User: The target is a ParD family antitoxin of a type II toxin-antitoxin system from Rhodospirillales: MPTRNIVLTDSQDSFVGELVESGRYKSASEVMRESLRLLEDRFERRKAELEDIRAGILEGLRQAEEGDFADGSAEEVIERAFSRARNATAR
The starting design is an 87-residue minibinder: MSLEDIEQLVKGAVILAGDVMVDNAKKHSESDVDETKAYFKLIDKDVQALKGKKLSQKELMKIYAKVKARIVRILARIYEIIKENSQ

Predicted starting complex, target first:
Amino acid sequence: MPTRNIVLTDSQDSFVGELVESGRYKSASEVMRESLRLLEDRFERRKAELEDIRAGILEGLRQAEEGDFADGSAEEVIERAFSRARNATAR
Amino acid sequence: MSLEDIEQLVKGAVILAGDVMVDNAKKHSESDVDETKAYFKLIDKDVQALKGKKLSQKELMKIYAKVKARIVRILARIYEIIKENSQ
């Protein structure tokens, strides 16, 4: 079982101490293992989420490839689309 | 396959991106819009630079795939920003 030394900020050390002193966790090592488990889960969820987003984007583009588009040059379409988006974002 | 097909892909992607950003206007910034617009303008510039060139079907399909990949990255960034600002 590997050991790794880490340096905590004062606020991190206080938080870990509070969790152990409250009885929520049995040790600082248990807090660290739980934190790593949560971080790993967050990373895997984000990876899966990005893959789902990419699949949905590819399907949307496939449908767009089959549809008719607005008249005008790509430059005109770009200006129109993002002018609309900017105005909506500005309120 | 033709250069017109590539331009249609860009137009479709731009309309999709614009609509997504309008529909989610409170979940991104004006600078996010400007950055997205700039990325599509660069893609359009590259596509326009191909006008007048004699391109084989193999070359056109390769360019189409590369343009599509660039578009997917832009769209994925848009959705990522929107998701991060959705709680």
How does it sit?

Expert: All structures and binding effects here are computed predictions, not laboratory measurements. The binder's first two helices gather V14, A17, V33, T36 and F40 around the target's F82, while binder D19, E30, D34, K37 and K41 form salt bridges with target E79, R84 and R86. Its third helix runs along the target's stretch from R46 to E65.

User: What does L9W+A17D do in the first trial?

Expert: It ranks far lower than the start, and no reliable complex is predicted. Binder L9 originally rests against target E65, and A17 against target F82. A charge beside that aromatic ring is plausibly costly, but the bulky tryptophan could also contribute.

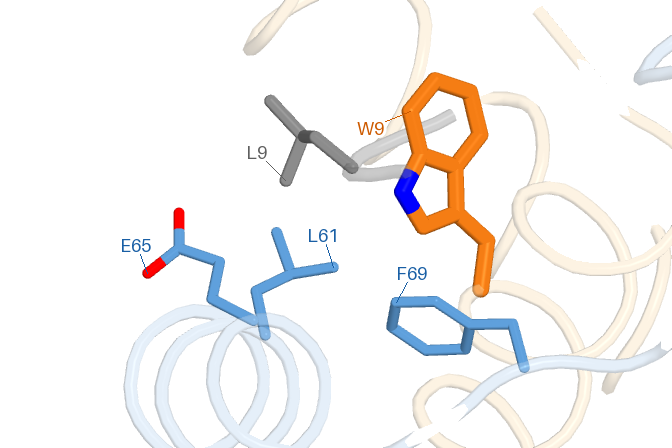
L9W overlaid on the earlier pose near target L61, E65 and F69, with the old side chain gray, the new one orange and target residues blue. These views use one predicted model apiece and draw its polar contacts as dashes; the discussion ignores those that don't recur across predictions.

User: And E30Y+L75S?

Expert: This scores far below the start, with no dependable placement. Tyrosine cannot keep binder E30's salt bridge to target R86, and serine offers little of L75's hydrophobic surface to target I57. Either loss could matter.

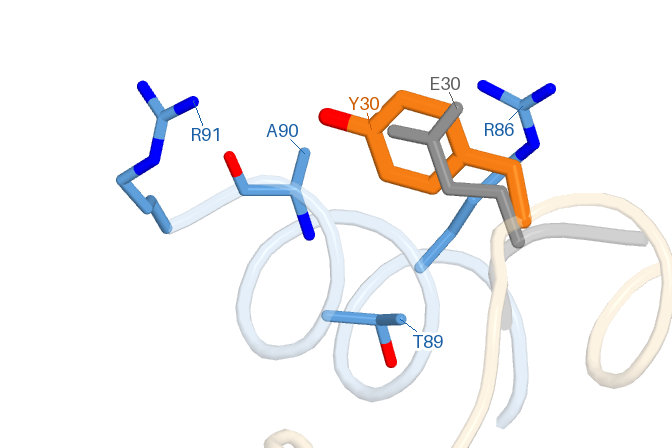
E30Y overlaid on the earlier pose near target R86, T89, A90 and R91.

User: What about Q87N?

Expert: It ranks about level with the start. Neither amide side chain makes lasting contact with the target from the binder's tip, so the start stays.

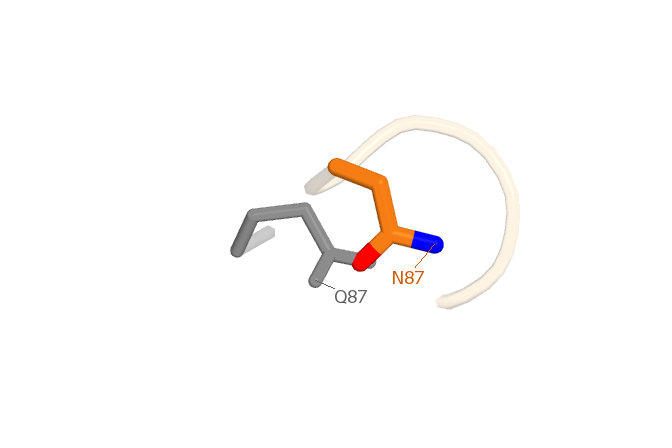
Q87N, with no target residue close enough to draw.

User: How does L9D+K11A fare?

Expert: It is expected to hurt greatly, and the binding mode becomes uncertain. Alanine lacks the reach that lets binder K11 hydrogen-bond to the target's G72 backbone and lie along S73, A74 and V77. Aspartate at binder position 9 may also repel target E65.

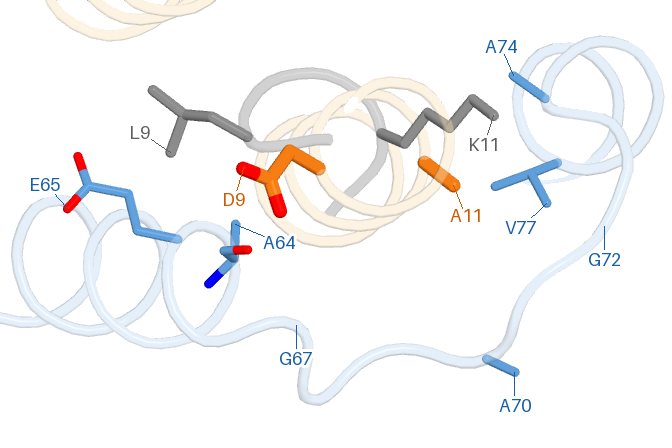
K11A and L9D near target A64, E65, G67, A70, G72, A74 and V77.

User: What happens with M61E+Q87N?

Expert: It scores above the start and becomes the best design so far. Binder N87 gains a backbone hydrogen bond to target R46. Elsewhere, binder Q8 bonds to the target's F69 backbone, L16 meets target L61, and V20 meets target I57. Since Q87N alone is neutral, M61E or the combination seems responsible. Binder position 61 has no steady target contact before or after, so any effect is probably indirect.

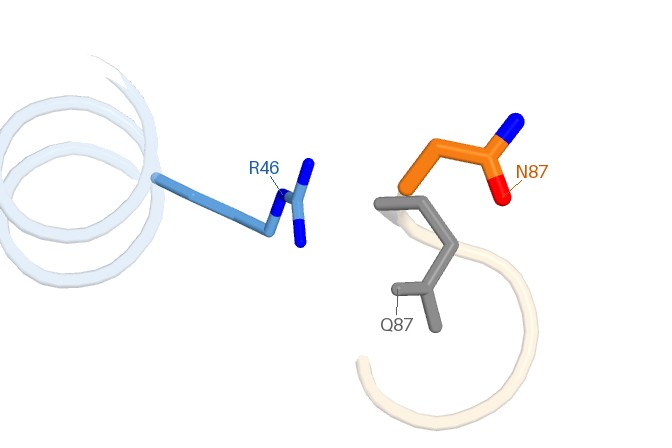
Q87N beside target R46, with the old binder overlaid on the new pose.

User: Building on that, what about D44F+K83I?

Expert: It ranks lower than the best design so far. Binder F44 adds target A74 to aspartate's contact with I78, while binder position 83 shifts from target L50 to I53. The new Q8 and L16 contacts disappear, so added hydrophobic surface may come at the expense of fit elsewhere.

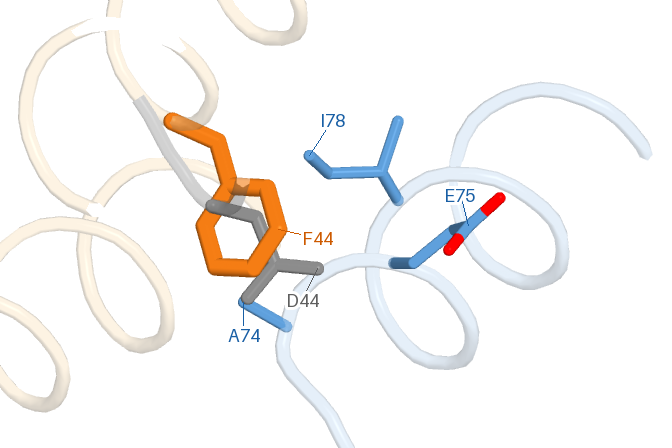
D44F near target A74, E75 and I78.

User: And A17R+E30D?

Expert: The pair scores far below the best design so far and yields no trustworthy arrangement. Arginine puts bulk and charge where binder A17 meets target F82. Aspartate keeps binder E30's charge but may reach target R86 less easily. The effects cannot be separated.

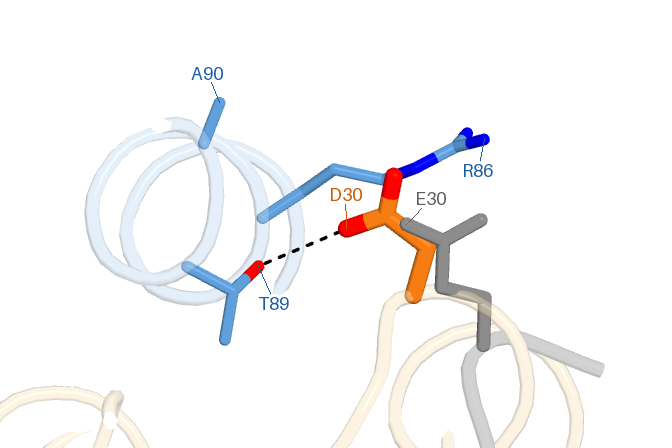
E30D near target R86, T89 and A90.

User: How does V20W+Y79F compare?

Expert: It is expected to hurt. Binder W20 loses valine's contact with target I57, perhaps because the ring is too large to fit there. Binder F79, lacking the hydroxyl, trades target R54 and I57 for I53.

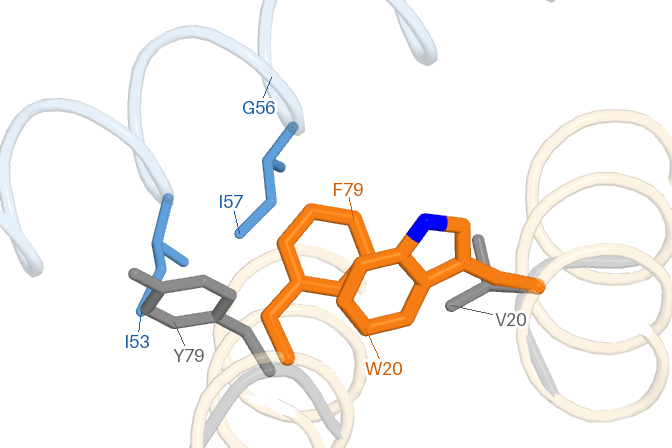
Y79F and V20W near target I53, G56 and I57, with the old binder overlaid on the new pose.

User: What about M21E+K83P?

Expert: This trial ranks far lower. Binder position 21 only grazes target F82 and A85 either way, but now carries a charge beside them. Proline loses binder K83's contact with target L50 and may distort the third helix. The binder's A17 and V20 contacts also go.

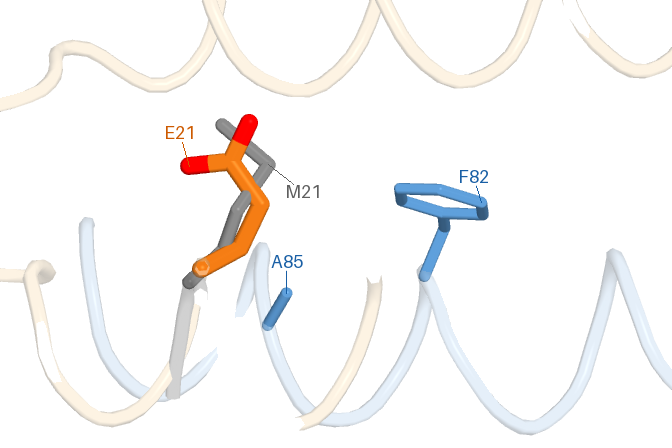
M21E near target F82 and A85, with the old binder overlaid on the new pose.

User: What does L75I do?

Expert: It scores below the best design so far. Binder L75 touches target I57 and L61, whereas isoleucine keeps only I57, and the binder's first helix loses contacts too. Both residues are hydrophobic, which suggests that side-chain shape matters here.

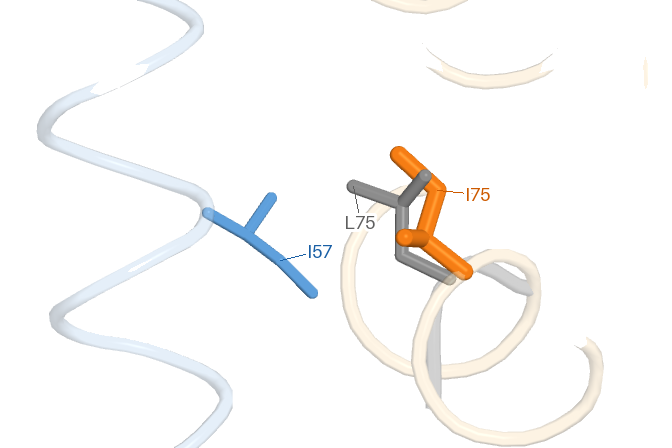
L75I beside target I57, with the old binder overlaid on the new pose.

User: And K37M?

Expert: It is expected to hurt badly. Methionine preserves binder K37's contacts with target I78 and F82 and touches E79, but cannot form the salt bridge to it. Some first-helix contacts vanish as well. Because this substitution comes alone, it is good evidence that the positive charge matters.

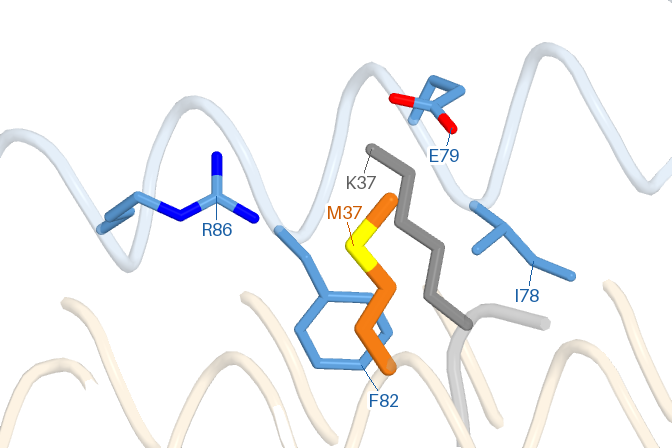
K37M among target I78, E79, F82 and R86.

User: How about H28F+S86N?

Expert: It ranks lower. Phenylalanine cannot make binder H28's hydrogen bond to target T89 and only brushes that residue. Binder N86 loses serine's faint contact with target R46 and L50. Either could contribute, and the binder's L16 and V20 contacts are lost too.

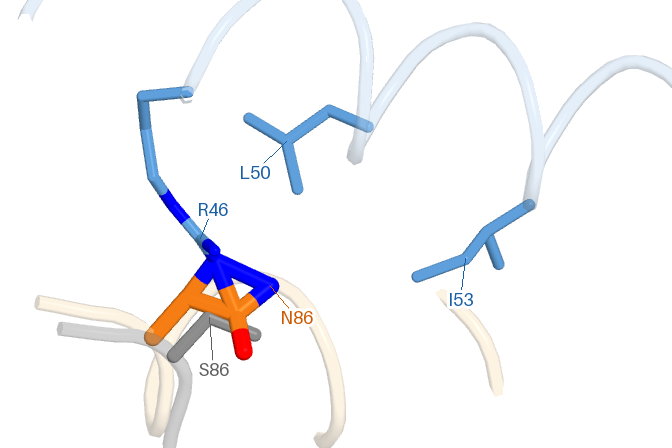
S86N near target R46, L50 and I53.

User: What comes of L75Y+K83A?

Expert: That combination scores below the best design so far. Binder Y75 keeps target I57 but not L61, and A83 touches target R46 instead of L50. Binder L16 and A17 also lose their partners, suggesting a shifted fit that cannot be assigned to either substitution.

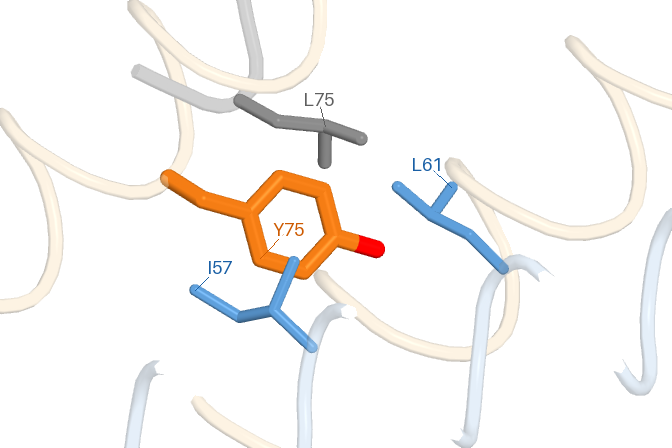
L75Y near target I57 and L61.

User: And K58E?

Expert: The ranking is essentially unchanged, and the substitution is not kept. Binder position 58 has no lasting target contact with either charge, which probably explains the tolerance.

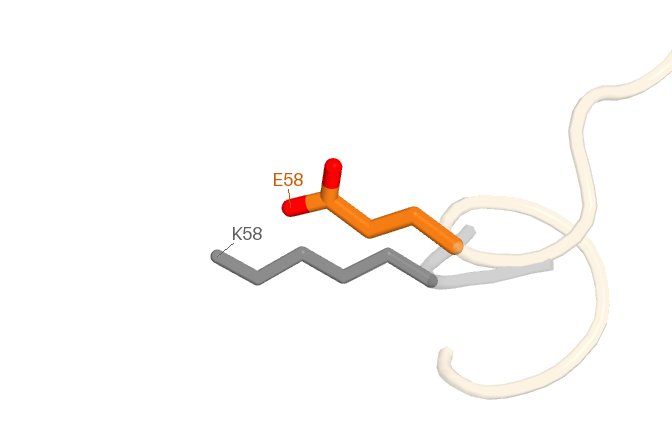
K58E, with no target residue close enough to draw.

User: What does L9Y do?

Expert: It is expected to help, and joins M61E+Q87N in the best design so far. Binder Y9 lies against target A64 and E65, just as leucine does. Its ring may cover them better while the hydroxyl suits the polar surroundings. The contacts alone do not explain the gain, especially as some are lost, including binder L75's with target L61.

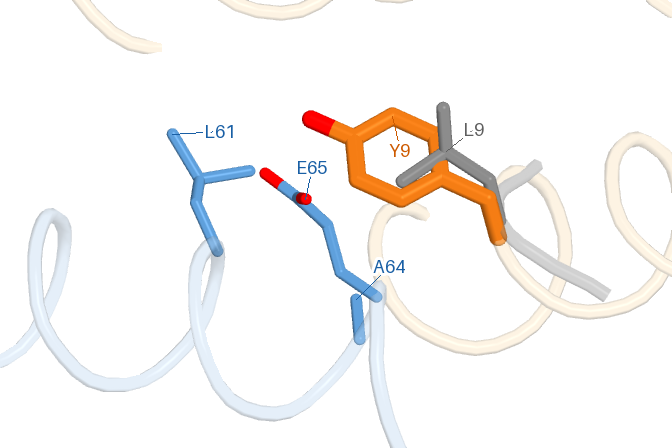
L9Y near target L61, A64 and E65.

User: With that in place, what about L75M?

Expert: It ranks lower, even though binder M75 keeps target I57 and also reaches I53. Methionine's flexibility may give a less settled fit than leucine's, but the contacts show no clear cause.

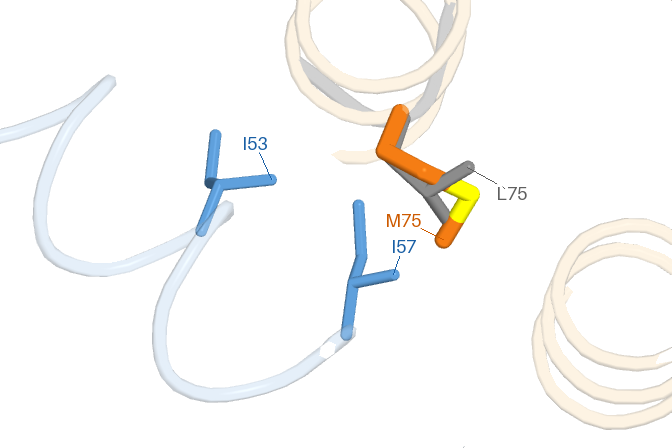
L75M near target I53 and I57, with the old binder overlaid on the new pose.

User: And Q8R+K41Y?

Expert: It scores about the same and is not carried forward. Binder R8 leans on target F69 instead of hydrogen-bonding to its backbone. Binder Y41 exchanges the salt bridge to target E79 for a hydrogen bond, keeps I78 and adds E75. Binder I15 loses target F69, so gains and losses may cancel.

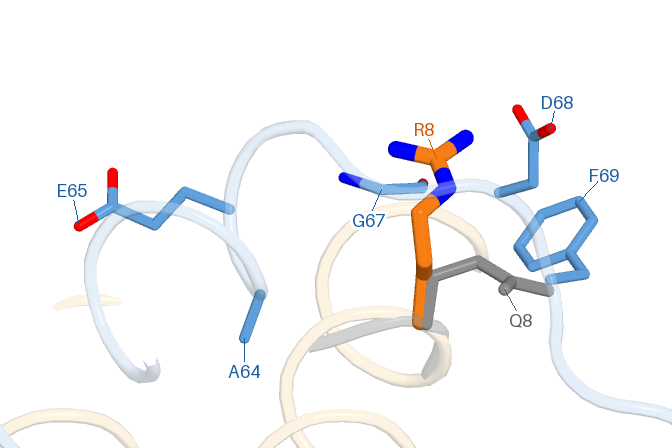
Q8R near target A64, E65, G67, D68 and F69.

User: Which design is best overall?

Expert: The one carrying L9Y+M61E+Q87N, which ranks far higher than the start and has a confidently predicted interface: MSLEDIEQYVKGAVILAGDVMVDNAKKHSESDVDETKAYFKLIDKDVQALKGKKLSQKELEKIYAKVKARIVRILARIYEIIKENSN

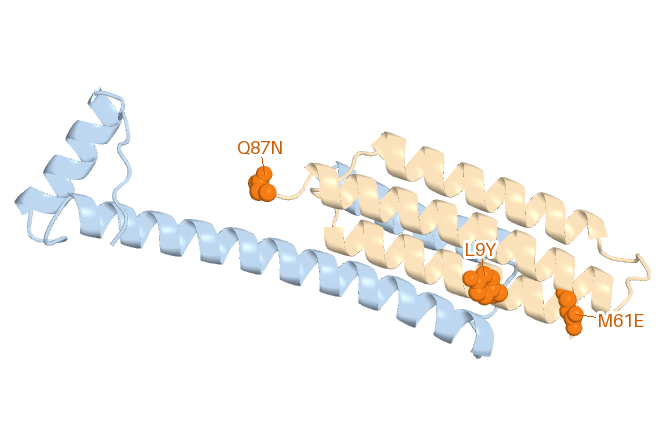
The final complex, with the target pale blue, the binder pale orange and side chains that differ from the start as orange spheres.

User: So what does this target want from a binder?

Expert: The predictions favor a largely nonpolar cradle for target V77, I78 and F82, built from binder V14, I15, A17, V33, T36 and F40, with charged partners around it. The clearest requirement is binder K37 facing target E79. Binder D19 pairs with target R84, and E30 and D34 with R86, while K11 reaches the G72 backbone, though none of these is tested alone. Binder K41 appears more replaceable, at least alongside Q8R.

Along the target's L50 to E65 stretch, the predictions favor tyrosine at binder position 9 against A64 and E65, and aliphatic L16, V20 and L75 against I57. Leucine outranks both isoleucine and methionine at 75. Binder Y79 and K83 cover target L50, and E61 with N87 is favored as a pair.

Avoid neutralizing binder K37 or replacing L75. With less certainty, because these come from paired trials, avoid charge at binder 17 or 21, aspartate at 9, bulk at 20, proline at 83, and replacing K11, H28 or E30.